The target is a DUF2283 domain-containing protein from Cyanobacteriota, possibly just one domain of it: MAVVEESLDYLKFVPLLQDLPKRPFLLLYDAEADVLYIDFHNPPISSDDTELTDDDVVIRYGENDEVVGLTVLHAGDRPLPKLA

The starting antibody Fv, with its heavy and light chains each numbered sequentially, is: VH: QVELVQSGAEVKKPGESLKISCKGSGYGKNVLYIGWVRQAPGKGLEWMGIILVQASVKRYSPSFQGQVTISADKSISTAYLQWSSLKASDTAMYYCARANMTGYFYYLDYWGQGTLVTVSS VL: DIALTQPASVSGSPGQSITISCTGTSSDVGGYNYVSWYQQHPGKAPKLMIYEDSKRPSGVSNRFSGSKSGNTASLTISGLQAEDEADYYCSSSGGALFSGVFGGGTKLTVL

Computed backbone of the complex, before any changes:
């Protein structure tokens, strides 16, 4: 009972997907640090370069400037995403 | 090339405070993650914690939570490890290392030279 | 912090191959986790030898290789040389973020 209900909590997420690009992604949230990791490869791959945006997002670049992931700082404090 | 230069060796007495430093260079525009690693005399390596210098976002190993303070000053590319009250058991070599992140995994690809901290009566 | 098991010591002769094991669980070594390996000569800082289970950083000899099967990671050193005599540590970031752990270390002696 509780295990099923906990799994269904992920449905809160579903309405947010409508406007996202059509690609696979992995999400992992570190609640202690309040950091959300978004990775576009499974398993995640190394980055060659990084950029910290003014909105506290680390953009992780792989080879040929591919965005391989995002590291979202202060994730729980965000009212709306501010992306460059 | 990333380089990490640590502050010099310290000889302290129990109960004293201490703040040691790790200054990074050569990372260009990239973010700088600094991890701290402890090595007691004759012992192995222990994770202490990690900080993203530019944003001061940090995480401690459970064994060291509440025992030390990790901080940073991004204006001088420097991370710090700090004790409010040293114990004899804090005698160890302390390394800083640049952590390279693969998603939420990490590995330590550049290391500082170490800071020896000796705490004795 | 004893989460990963390594042998305390291994030895070999020049030219021989040796393997150092690192055993954990599906939460730290196995599964989708990554293992890294570090070499430490006496009095010196550790040096990264292997990352992401099997990748070598630039400047590390191809005599060093990493592999993983189930919950055991392995560092293999082929063509042993005297300068390979050092302590070797495995490390992983187990199931919780930034909850990294080192193995206990293995002392390699080259006879």
């Amino acid at each position: 009972m509780a295990v099923v209900e906990e799994s269904l909590d992920y449905l809160k997420f579903v309405p947010l997907l409508q406007d996202l690009p059509k690609r696979p992604f992995l999400l992992l949230y570190d609640a202690e640090a309040d950091v959300l990791y978004i990775d576009f490869h499974n398993p995640p791959i190394s980055s060659d370069d990084t950029e910290l945006t003014d909105d506290d997002v680390v953009i992780r670049y792989g080879e040929n400037d591919e965005v391989v992931g995002l590291t979202v700082l202060h994730a729980g404090d965000r009212p709306l995403p501010k992306l460059a | 090339q990333v380089e990490l230069v640590q502050s010099g060796a310290e000889v302290k007495k129990p109960g004293e405070s201490l703040k040691i430093s790790c200054k990074g260079s050569g990372y260009g525009k990239n973010v700088l993650y600094i991890g701290w690693v402890r090595q007691a005399p004759g012992k192995g390596l222990e994770w202490m914690g990690i900080i993203l210098v530019q944003a001061s976002v940090k995480r401690y190993s459970p064994s060291f939570q509440g025992q030390v303070t990790i901080s940073a000053d991004k204006s001088i590319s420097t991370a710090y490890l700090q004790w409010s009250s040293l114990k004899a058991s804090d005698t160890a070599m302390y390394y800083c290392a640049r952590a390279n992140m693969t998603g939420y995994f990490y590995y330590l690809d550049y290391w500082g030279q170490g800071t020896l901290v000796t705490v004795s009566s | 912090d004893i989460a990963l098991t390594q042998p305390a010591s291994v030895s070999g002769s020049p030219g021989q191959s040796i393997t150092i094991s690192c055993t954990g669980t599906s939460s730290d070594v196995g599964g989708y986790n990554y293992v890294s390996w570090y070499q430490q000569h006496p009095g010196k800082a550790p040096k990264l030898m292997i990352y992401e289970d099997s990748k070598r950083p630039s400047g590390v000899s191809n005599r060093f290789s990493g592999s993983k099967s189930g919950n055991t990671a392995s560092l293999t050193i082929s063509g042993l040389q005297a300068e390979d005599e050092a302590d070797y540590y495995c490390s992983s970031s187990g199931g919780a973020l930034f909850s990294g752990v080192f193995g206990g270390g293995t002392k390699l002696t080259v006879l």

All structures and binding effects described here, however believable, come from computation rather than measurement.

With heavy Asn100Val, in CDR-H3, predicted binding is essentially unchanged, and the mutation is not kept. The asparagine only grazes target Ser47, whereas valine rests against target Asp48. That aspartate gains a salt bridge with heavy Arg98 but also comes close to heavy Asp109, so attraction and repulsion may cancel.

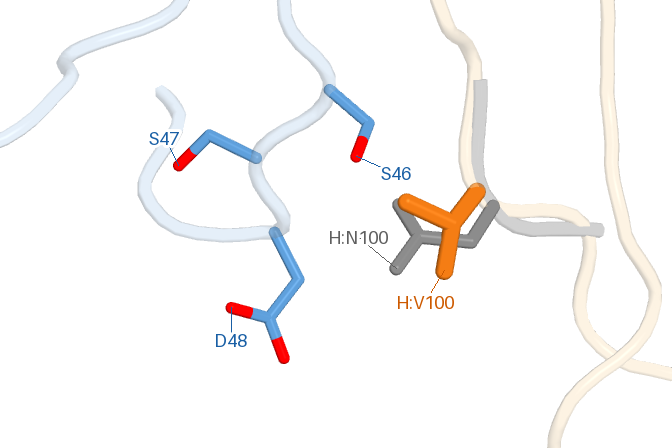
Heavy Asn100Val beside target Ser46, Ser47 and Asp48, with the old side chain gray, the new one orange and the target blue. The close-ups each come from a single predicted structure, whose polar contacts are dashed; the text counts only contacts that most of the models share.

Heavy Tyr104Leu + heavy Tyr107Asp + light Tyr51Phe + light Glu52Tyr underperforms in silico. Heavy Leu104 still contacts target Leu28 and Tyr37, but light residue 52 gives up its hydrogen bond to target Ser46, and light Tyr34 loses its bond to the target Pro44 backbone. These losses may account for the decline.

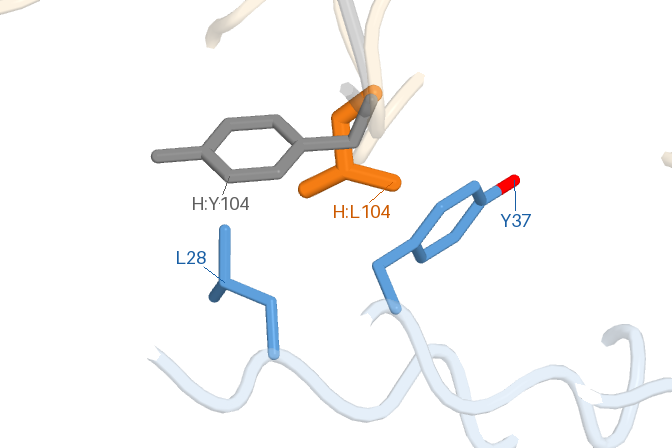
Heavy Tyr104Leu with target Leu28 and Tyr37.

For heavy Arg59Leu + heavy Asn100Arg, computed binding goes down. Heavy Arg59, in CDR-H2, forms salt bridges with target Asp30 and Glu32, which an uncharged leucine cannot replace. Heavy Arg100 adds a hydrogen bond to the target Ser47 backbone, apparently too little to compensate.

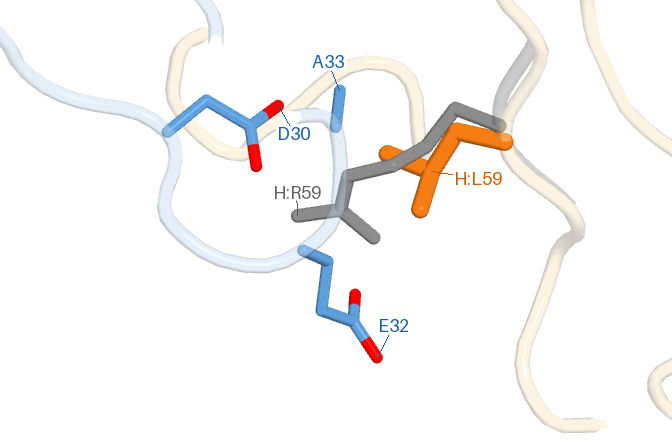
Heavy Arg59Leu near target Asp30, Glu32 and Ala33.

Heavy Thr102Ala + heavy Phe105Leu is predicted to boost binding and becomes the best design so far. Both CDR-H3 positions keep their partners: target Pro44, Ile45 and Ser46 for alanine, and target Pro44 for leucine. Heavy Asn30 and Asn100 gain hydrogen bonds to target Asp48, and heavy Tyr107 to target Ser46. Smaller side chains may let the loops settle together more closely.

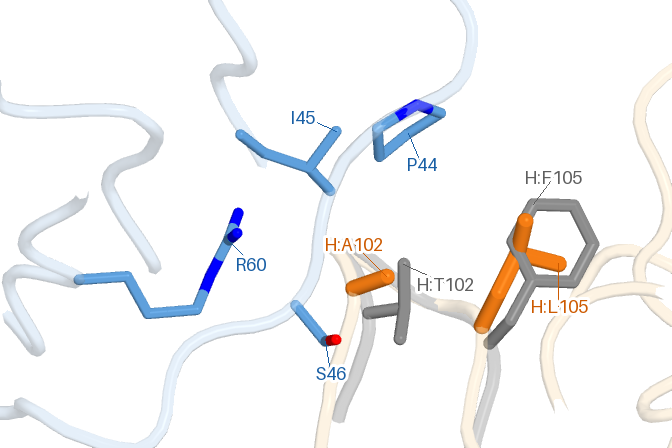
Heavy Thr102Ala + heavy Phe105Leu with target Pro44, Ile45, Ser46 and Arg60.

The predicted effect of heavy Ala102Leu + heavy Gly103Arg + light Leu97Val + light Phe98Leu is strongly negative. Where glycine made only glancing contact, heavy Arg103 lies against target Leu28, Tyr37 and Pro44 and forms a salt bridge with target Asp39. Yet the hydrogen bonds from heavy Asn30 to target Asp48 and from heavy Tyr107 to target Ser46 vanish, suggesting that the added bulk disturbs the surrounding fit.

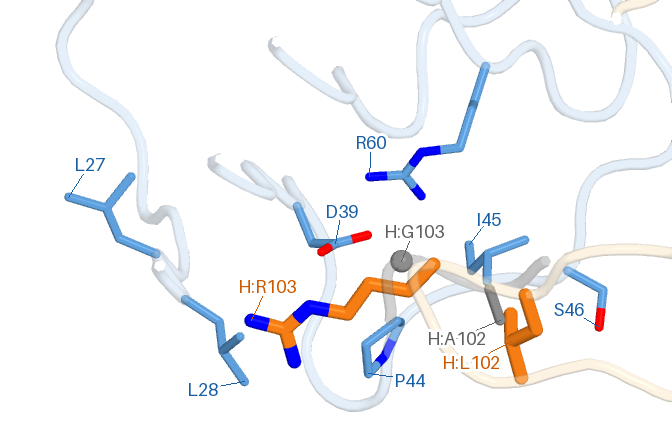
Heavy Gly103Arg + heavy Ala102Leu among target Leu28, Asp39, Pro44, Ile45 and Ser46.

Heavy Lys29Phe + heavy Asn30Ser + heavy Lys58Ile + heavy Ala102Thr sharply reduces predicted binding. Beforehand, heavy Asn30 bonds to the backbone of target Asp48 and Thr50, and heavy Ala102 sits against target Pro44 to Ser46. The variant cannot be placed reliably on the target, so its contacts offer no explanation.

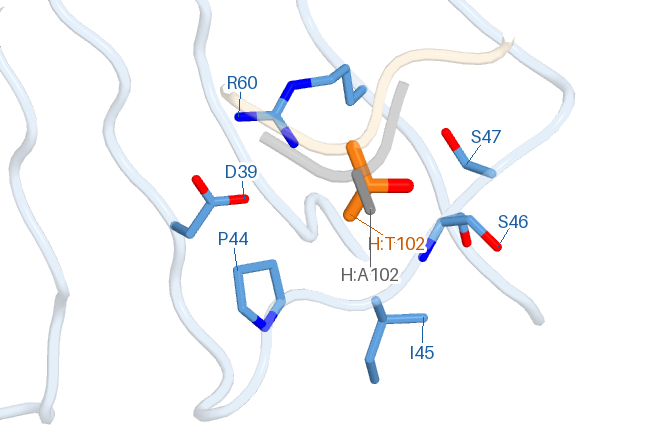
Heavy Ala102Thr with target Pro44, Ile45, Ser46 and their neighbors.

Heavy Asn100Val, now alongside heavy Ala102 and Leu105, improves predicted binding and is carried forward. A hydrogen bond to target Asp48 gives way to packing against target Ser47 and Asp48. Heavy Tyr107 loses its bond to target Ser46, but heavy Met101 gains one, backbone to backbone, with target Ser47. The same mutation was neutral earlier, so its benefit appears to depend on the slimmer neighbors.

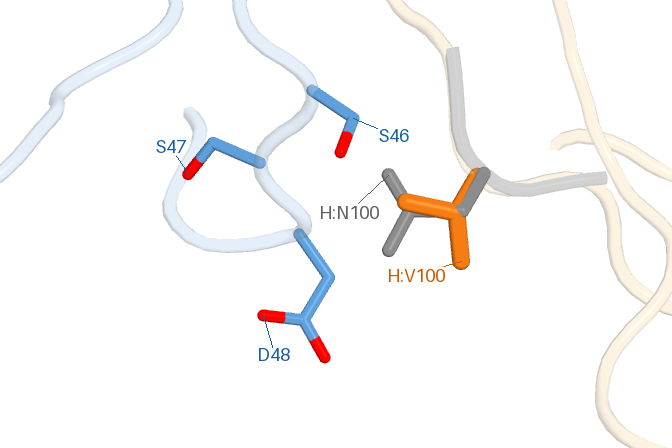
Heavy Asn100Val alongside target Ser46, Ser47 and Asp48.

Heavy Asn30Ser, in CDR-H1, leaves computed binding about level and is set aside. In the best design so far, the asparagine bonds to the target backbone only at Thr50, while serine also reaches that of target Asp48. Heavy Val31 stops packing against target Thr50, perhaps offsetting the gain.

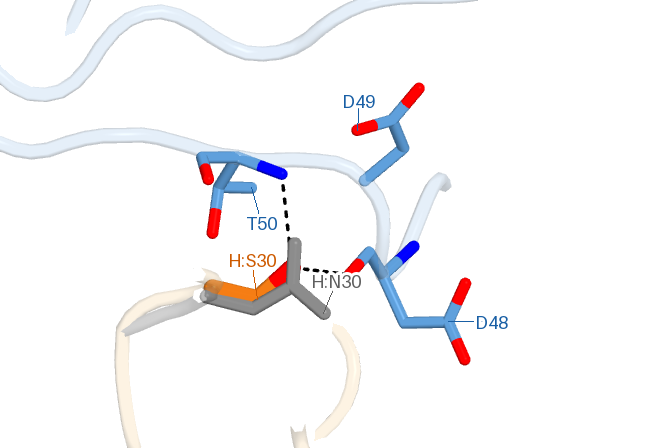
Heavy Asn30Ser with target Asp48, Asp49 and Thr50.

For heavy Asn30Ser + heavy Ala55Lys, the predicted effect is roughly neutral, and neither is kept. Serine behaves as before. In CDR-H2, the alanine hardly reaches target Leu73, whereas lysine lies along target Leu52 and Leu73 and pairs with target Asp56. This salt bridge may only repay the cost of desolvating and ordering a flexible side chain.

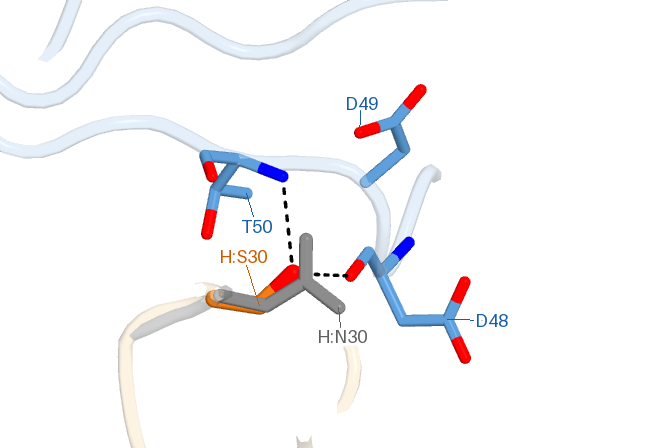
Heavy Asn30Ser next to target Asp48, Asp49 and Thr50.

Heavy Asn30Ser + heavy Lys58Ile + light Asn33Ser + light Leu97Asn outperforms the best design so far in silico, and all four are kept. Heavy Ser30 again bonds to the backbone of target Asp48 and Thr50, while heavy Ile58 and light Ser33 make little or no contact. Light residue 97 lets go of target Leu28 and Asp30, but heavy Leu105, light Tyr32 and light Tyr34 gain packing on target Pro44. Enclosing this proline may be the benefit, though no single mutation can be credited.

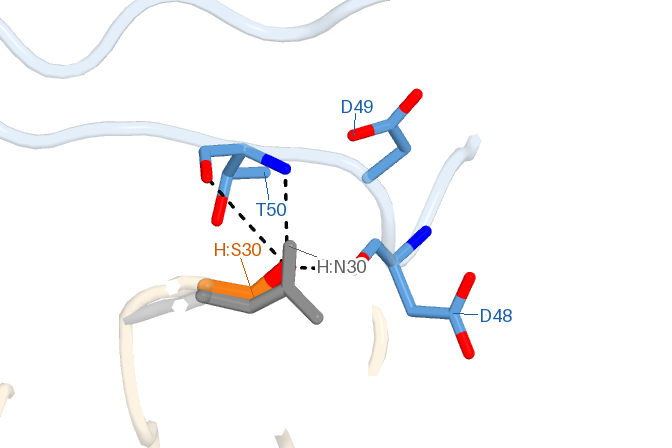
Heavy Asn30Ser near target Asp48, Asp49 and Thr50.

With heavy Ser30Val + heavy Leu52His + heavy Arg59Tyr + light Tyr32Thr, computed binding drops steeply. Valine has no hydroxyl to offer the target backbone, and histidine loosens the hydrophobic contact with target Leu73. Heavy Tyr59 replaces the salt bridges with just a hydrogen bond to target Asp30, and light Thr32 no longer reaches target Leu26, Leu28 or Pro44. Any of these losses could contribute.

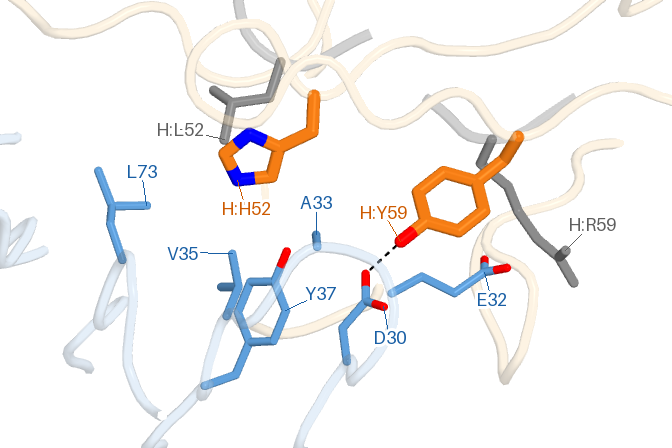
Heavy Arg59Tyr + heavy Leu52His near target Asp30, Glu32, Val35, Tyr37 and Leu73, with the old binder overlaid on the new pose.

Heavy Ala102Glu + heavy Tyr107Ser is predicted to diminish binding greatly. Glutamate keeps the alanine's contact with target Ser46 but not with target Pro44, and heavy Val100 and Leu105 lose their packing too. A long, charged side chain probably fits poorly here, though removing the tyrosine ring may also matter.

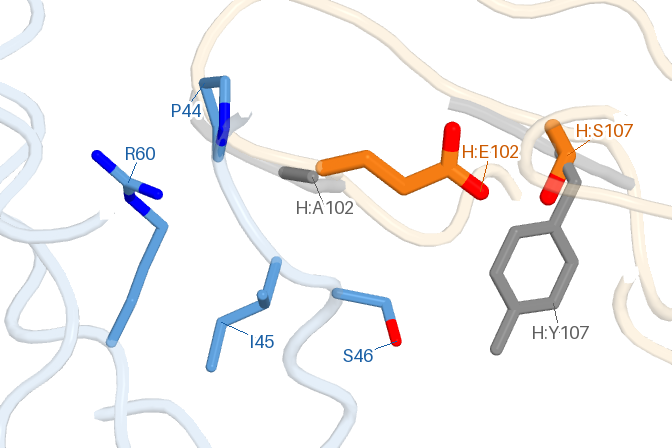
Heavy Ala102Glu + heavy Tyr107Ser with target Pro44, Ile45, Ser46 and Arg60.

Heavy Val100Leu + heavy Tyr104Phe + light Tyr34Phe + light Tyr51Leu has a negative predicted effect. Both heavy positions keep their packing partners, but light Phe34 lacks the hydroxyl to bond with the target Pro44 backbone. The backbone bond between heavy Met101 and target Ser47 also goes, so lost hydrogen bonding is a plausible cause.

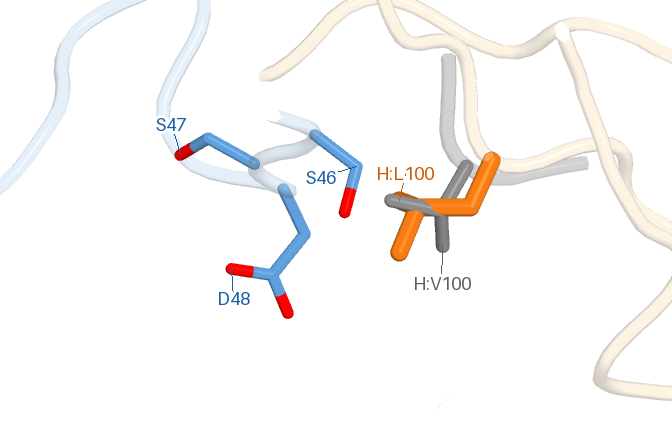
Heavy Val100Leu beside target Ser46, Ser47 and Asp48.

Heavy Val100Asn + heavy Ala102Thr + heavy Leu105Phe + light Asp53Asn underperforms by a wide margin in silico. With CDR-H3 back to its starting sequence, heavy Asn100 only skims target Ser47 and heavy Phe105 leaves target Pro44. Heavy Arg98 loses its salt bridge to target Asp48, and heavy Met101 its bond to target Ser47. Light residue 53 makes no lasting contact either way, so the reversions are the likelier cause.

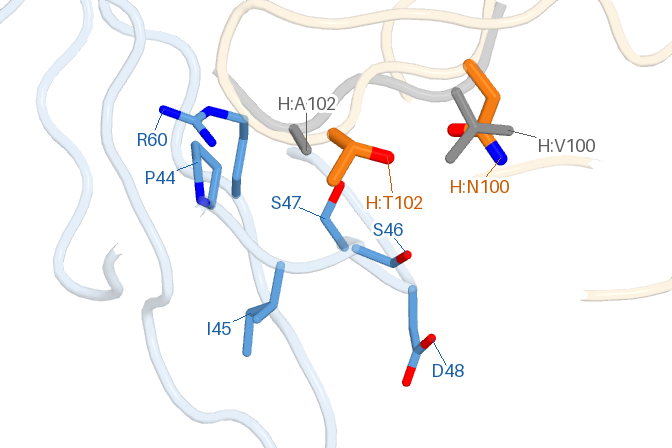
Heavy Ala102Thr + heavy Val100Asn along target Pro44 to Asp48.

With heavy Leu105Phe alone, predicted binding is reduced. Either side chain contacts target Pro44, but with phenylalanine, light Tyr34 loses its packing there. This variant isolates a preference for leucine, perhaps because the larger ring crowds the space around the proline.

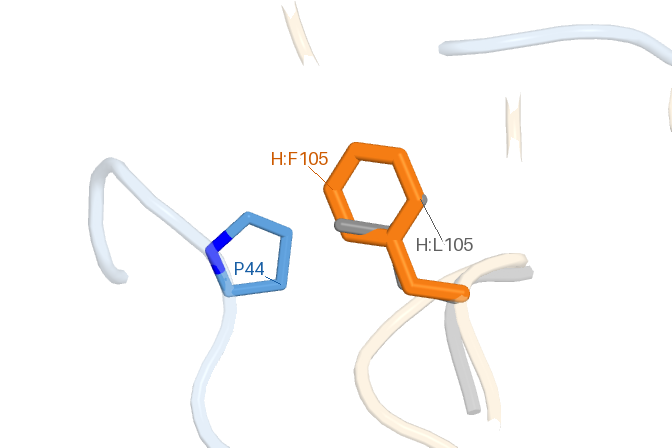
Heavy Leu105Phe with target Pro44.

Computed binding goes down for heavy Ser30Asn + heavy Val100Asn + heavy Ala102Thr + heavy Tyr104His. Histidine preserves the contacts with target Leu28 and Tyr37, and heavy Asn100 trades packing for a hydrogen bond to target Asp48. Heavy Arg98, Met101 and Leu105 lose their holds on target Asp48, Ser47 and Pro44, respectively, again suggesting that heavy positions 100 and 102 help seat the whole loop.

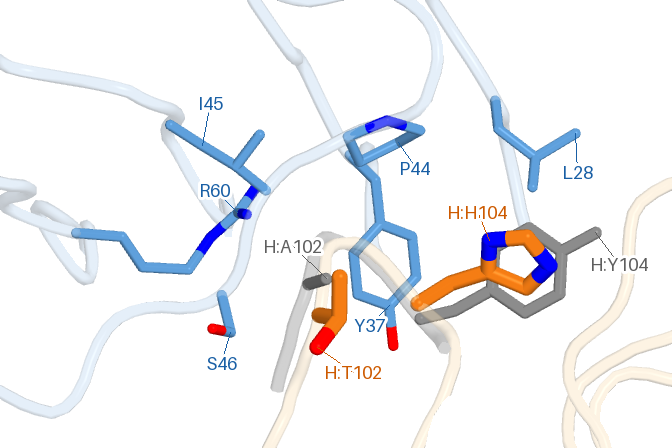
Heavy Ala102Thr + heavy Tyr104His with target Leu28, Tyr37, Pro44, Ile45 and Ser46.

Heavy Gln54Ile, in CDR-H2, is predicted to diminish binding. Isoleucine packs against target Leu52, which glutamine merely brushes, and no other interaction changes. The contacts do not explain this result.

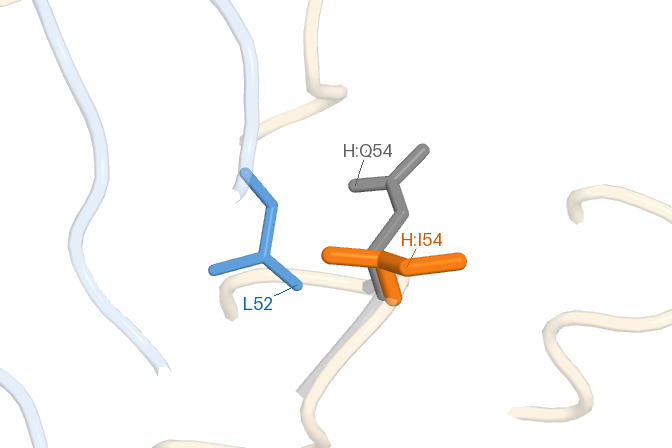
Heavy Gln54Ile next to target Leu52.

For light Tyr32Met + light Glu52Ser, the predicted effect is negative. In CDR-L1, methionine fails to replace the ring lying across target Leu26, Leu28 and Pro44. In CDR-L2, the shorter serine loses the hydrogen bond to target Ser46. Heavy Leu105 and light Tyr34 also stop packing on target Pro44, which suggests that these contacts support one another.

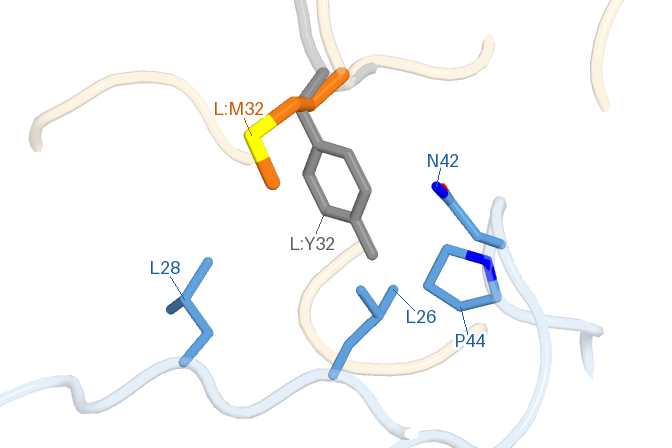
Light Tyr32Met with target Leu26, Leu28, Asn42 and Pro44.

The best design overall carries heavy Asn30Ser + heavy Lys58Ile + heavy Asn100Val + heavy Thr102Ala + heavy Phe105Leu + light Asn33Ser + light Leu97Asn. Its predicted binding is far better than that of the start, and its interface is modelled with confidence.

Its sequence is: VH: QVELVQSGAEVKKPGESLKISCKGSGYGKSVLYIGWVRQAPGKGLEWMGIILVQASVIRYSPSFQGQVTISADKSISTAYLQWSSLKASDTAMYYCARAVMAGYLYYLDYWGQGTLVTVSS VL: DIALTQPASVSGSPGQSITISCTGTSSDVGGYSYVSWYQQHPGKAPKLMIYEDSKRPSGVSNRFSGSKSGNTASLTISGLQAEDEADYYCSSSGGANFSGVFGGGTKLTVL

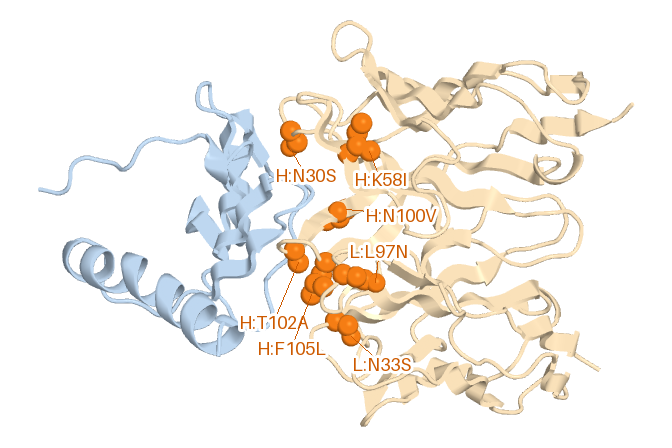
The whole final complex, with the target pale blue, the binder pale orange and the side chains that differ from the start as orange spheres.

Against this target, the predictions favor a close fit to the loop from target Pro44 to Asp48. That calls for compact nonpolar side chains in CDR-H3, namely heavy Val100, Ala102 and Leu105, with heavy Met101 bonding to the target Ser47 backbone and heavy Arg98 pairing with target Asp48. Single mutations support the valine and leucine, while the case for alanine rests on combinations. Light Tyr32 and Tyr34 supply aromatic rings around target Pro44, and light Tyr34 and Glu52 add hydrogen bonds to the same loop.

Elsewhere, the favored designs keep a positive charge at heavy Arg59 for target Asp30 and Glu32, and a hydrogen bond donor, serine or asparagine, at heavy position 30. They also retain hydrophobic cover from heavy Leu52 and Val57 on target Leu73, and from heavy Tyr104 on target Leu28 and Tyr37.

The predictions disfavor variants that put bulk or charge at heavy positions 102 and 103, phenylalanine at heavy 105 or isoleucine at heavy 54, as well as those that strip away the polar anchors. An extra contact, even a salt bridge, does not by itself raise computed binding, so each mutation is best judged together with what its neighbors gain or lose.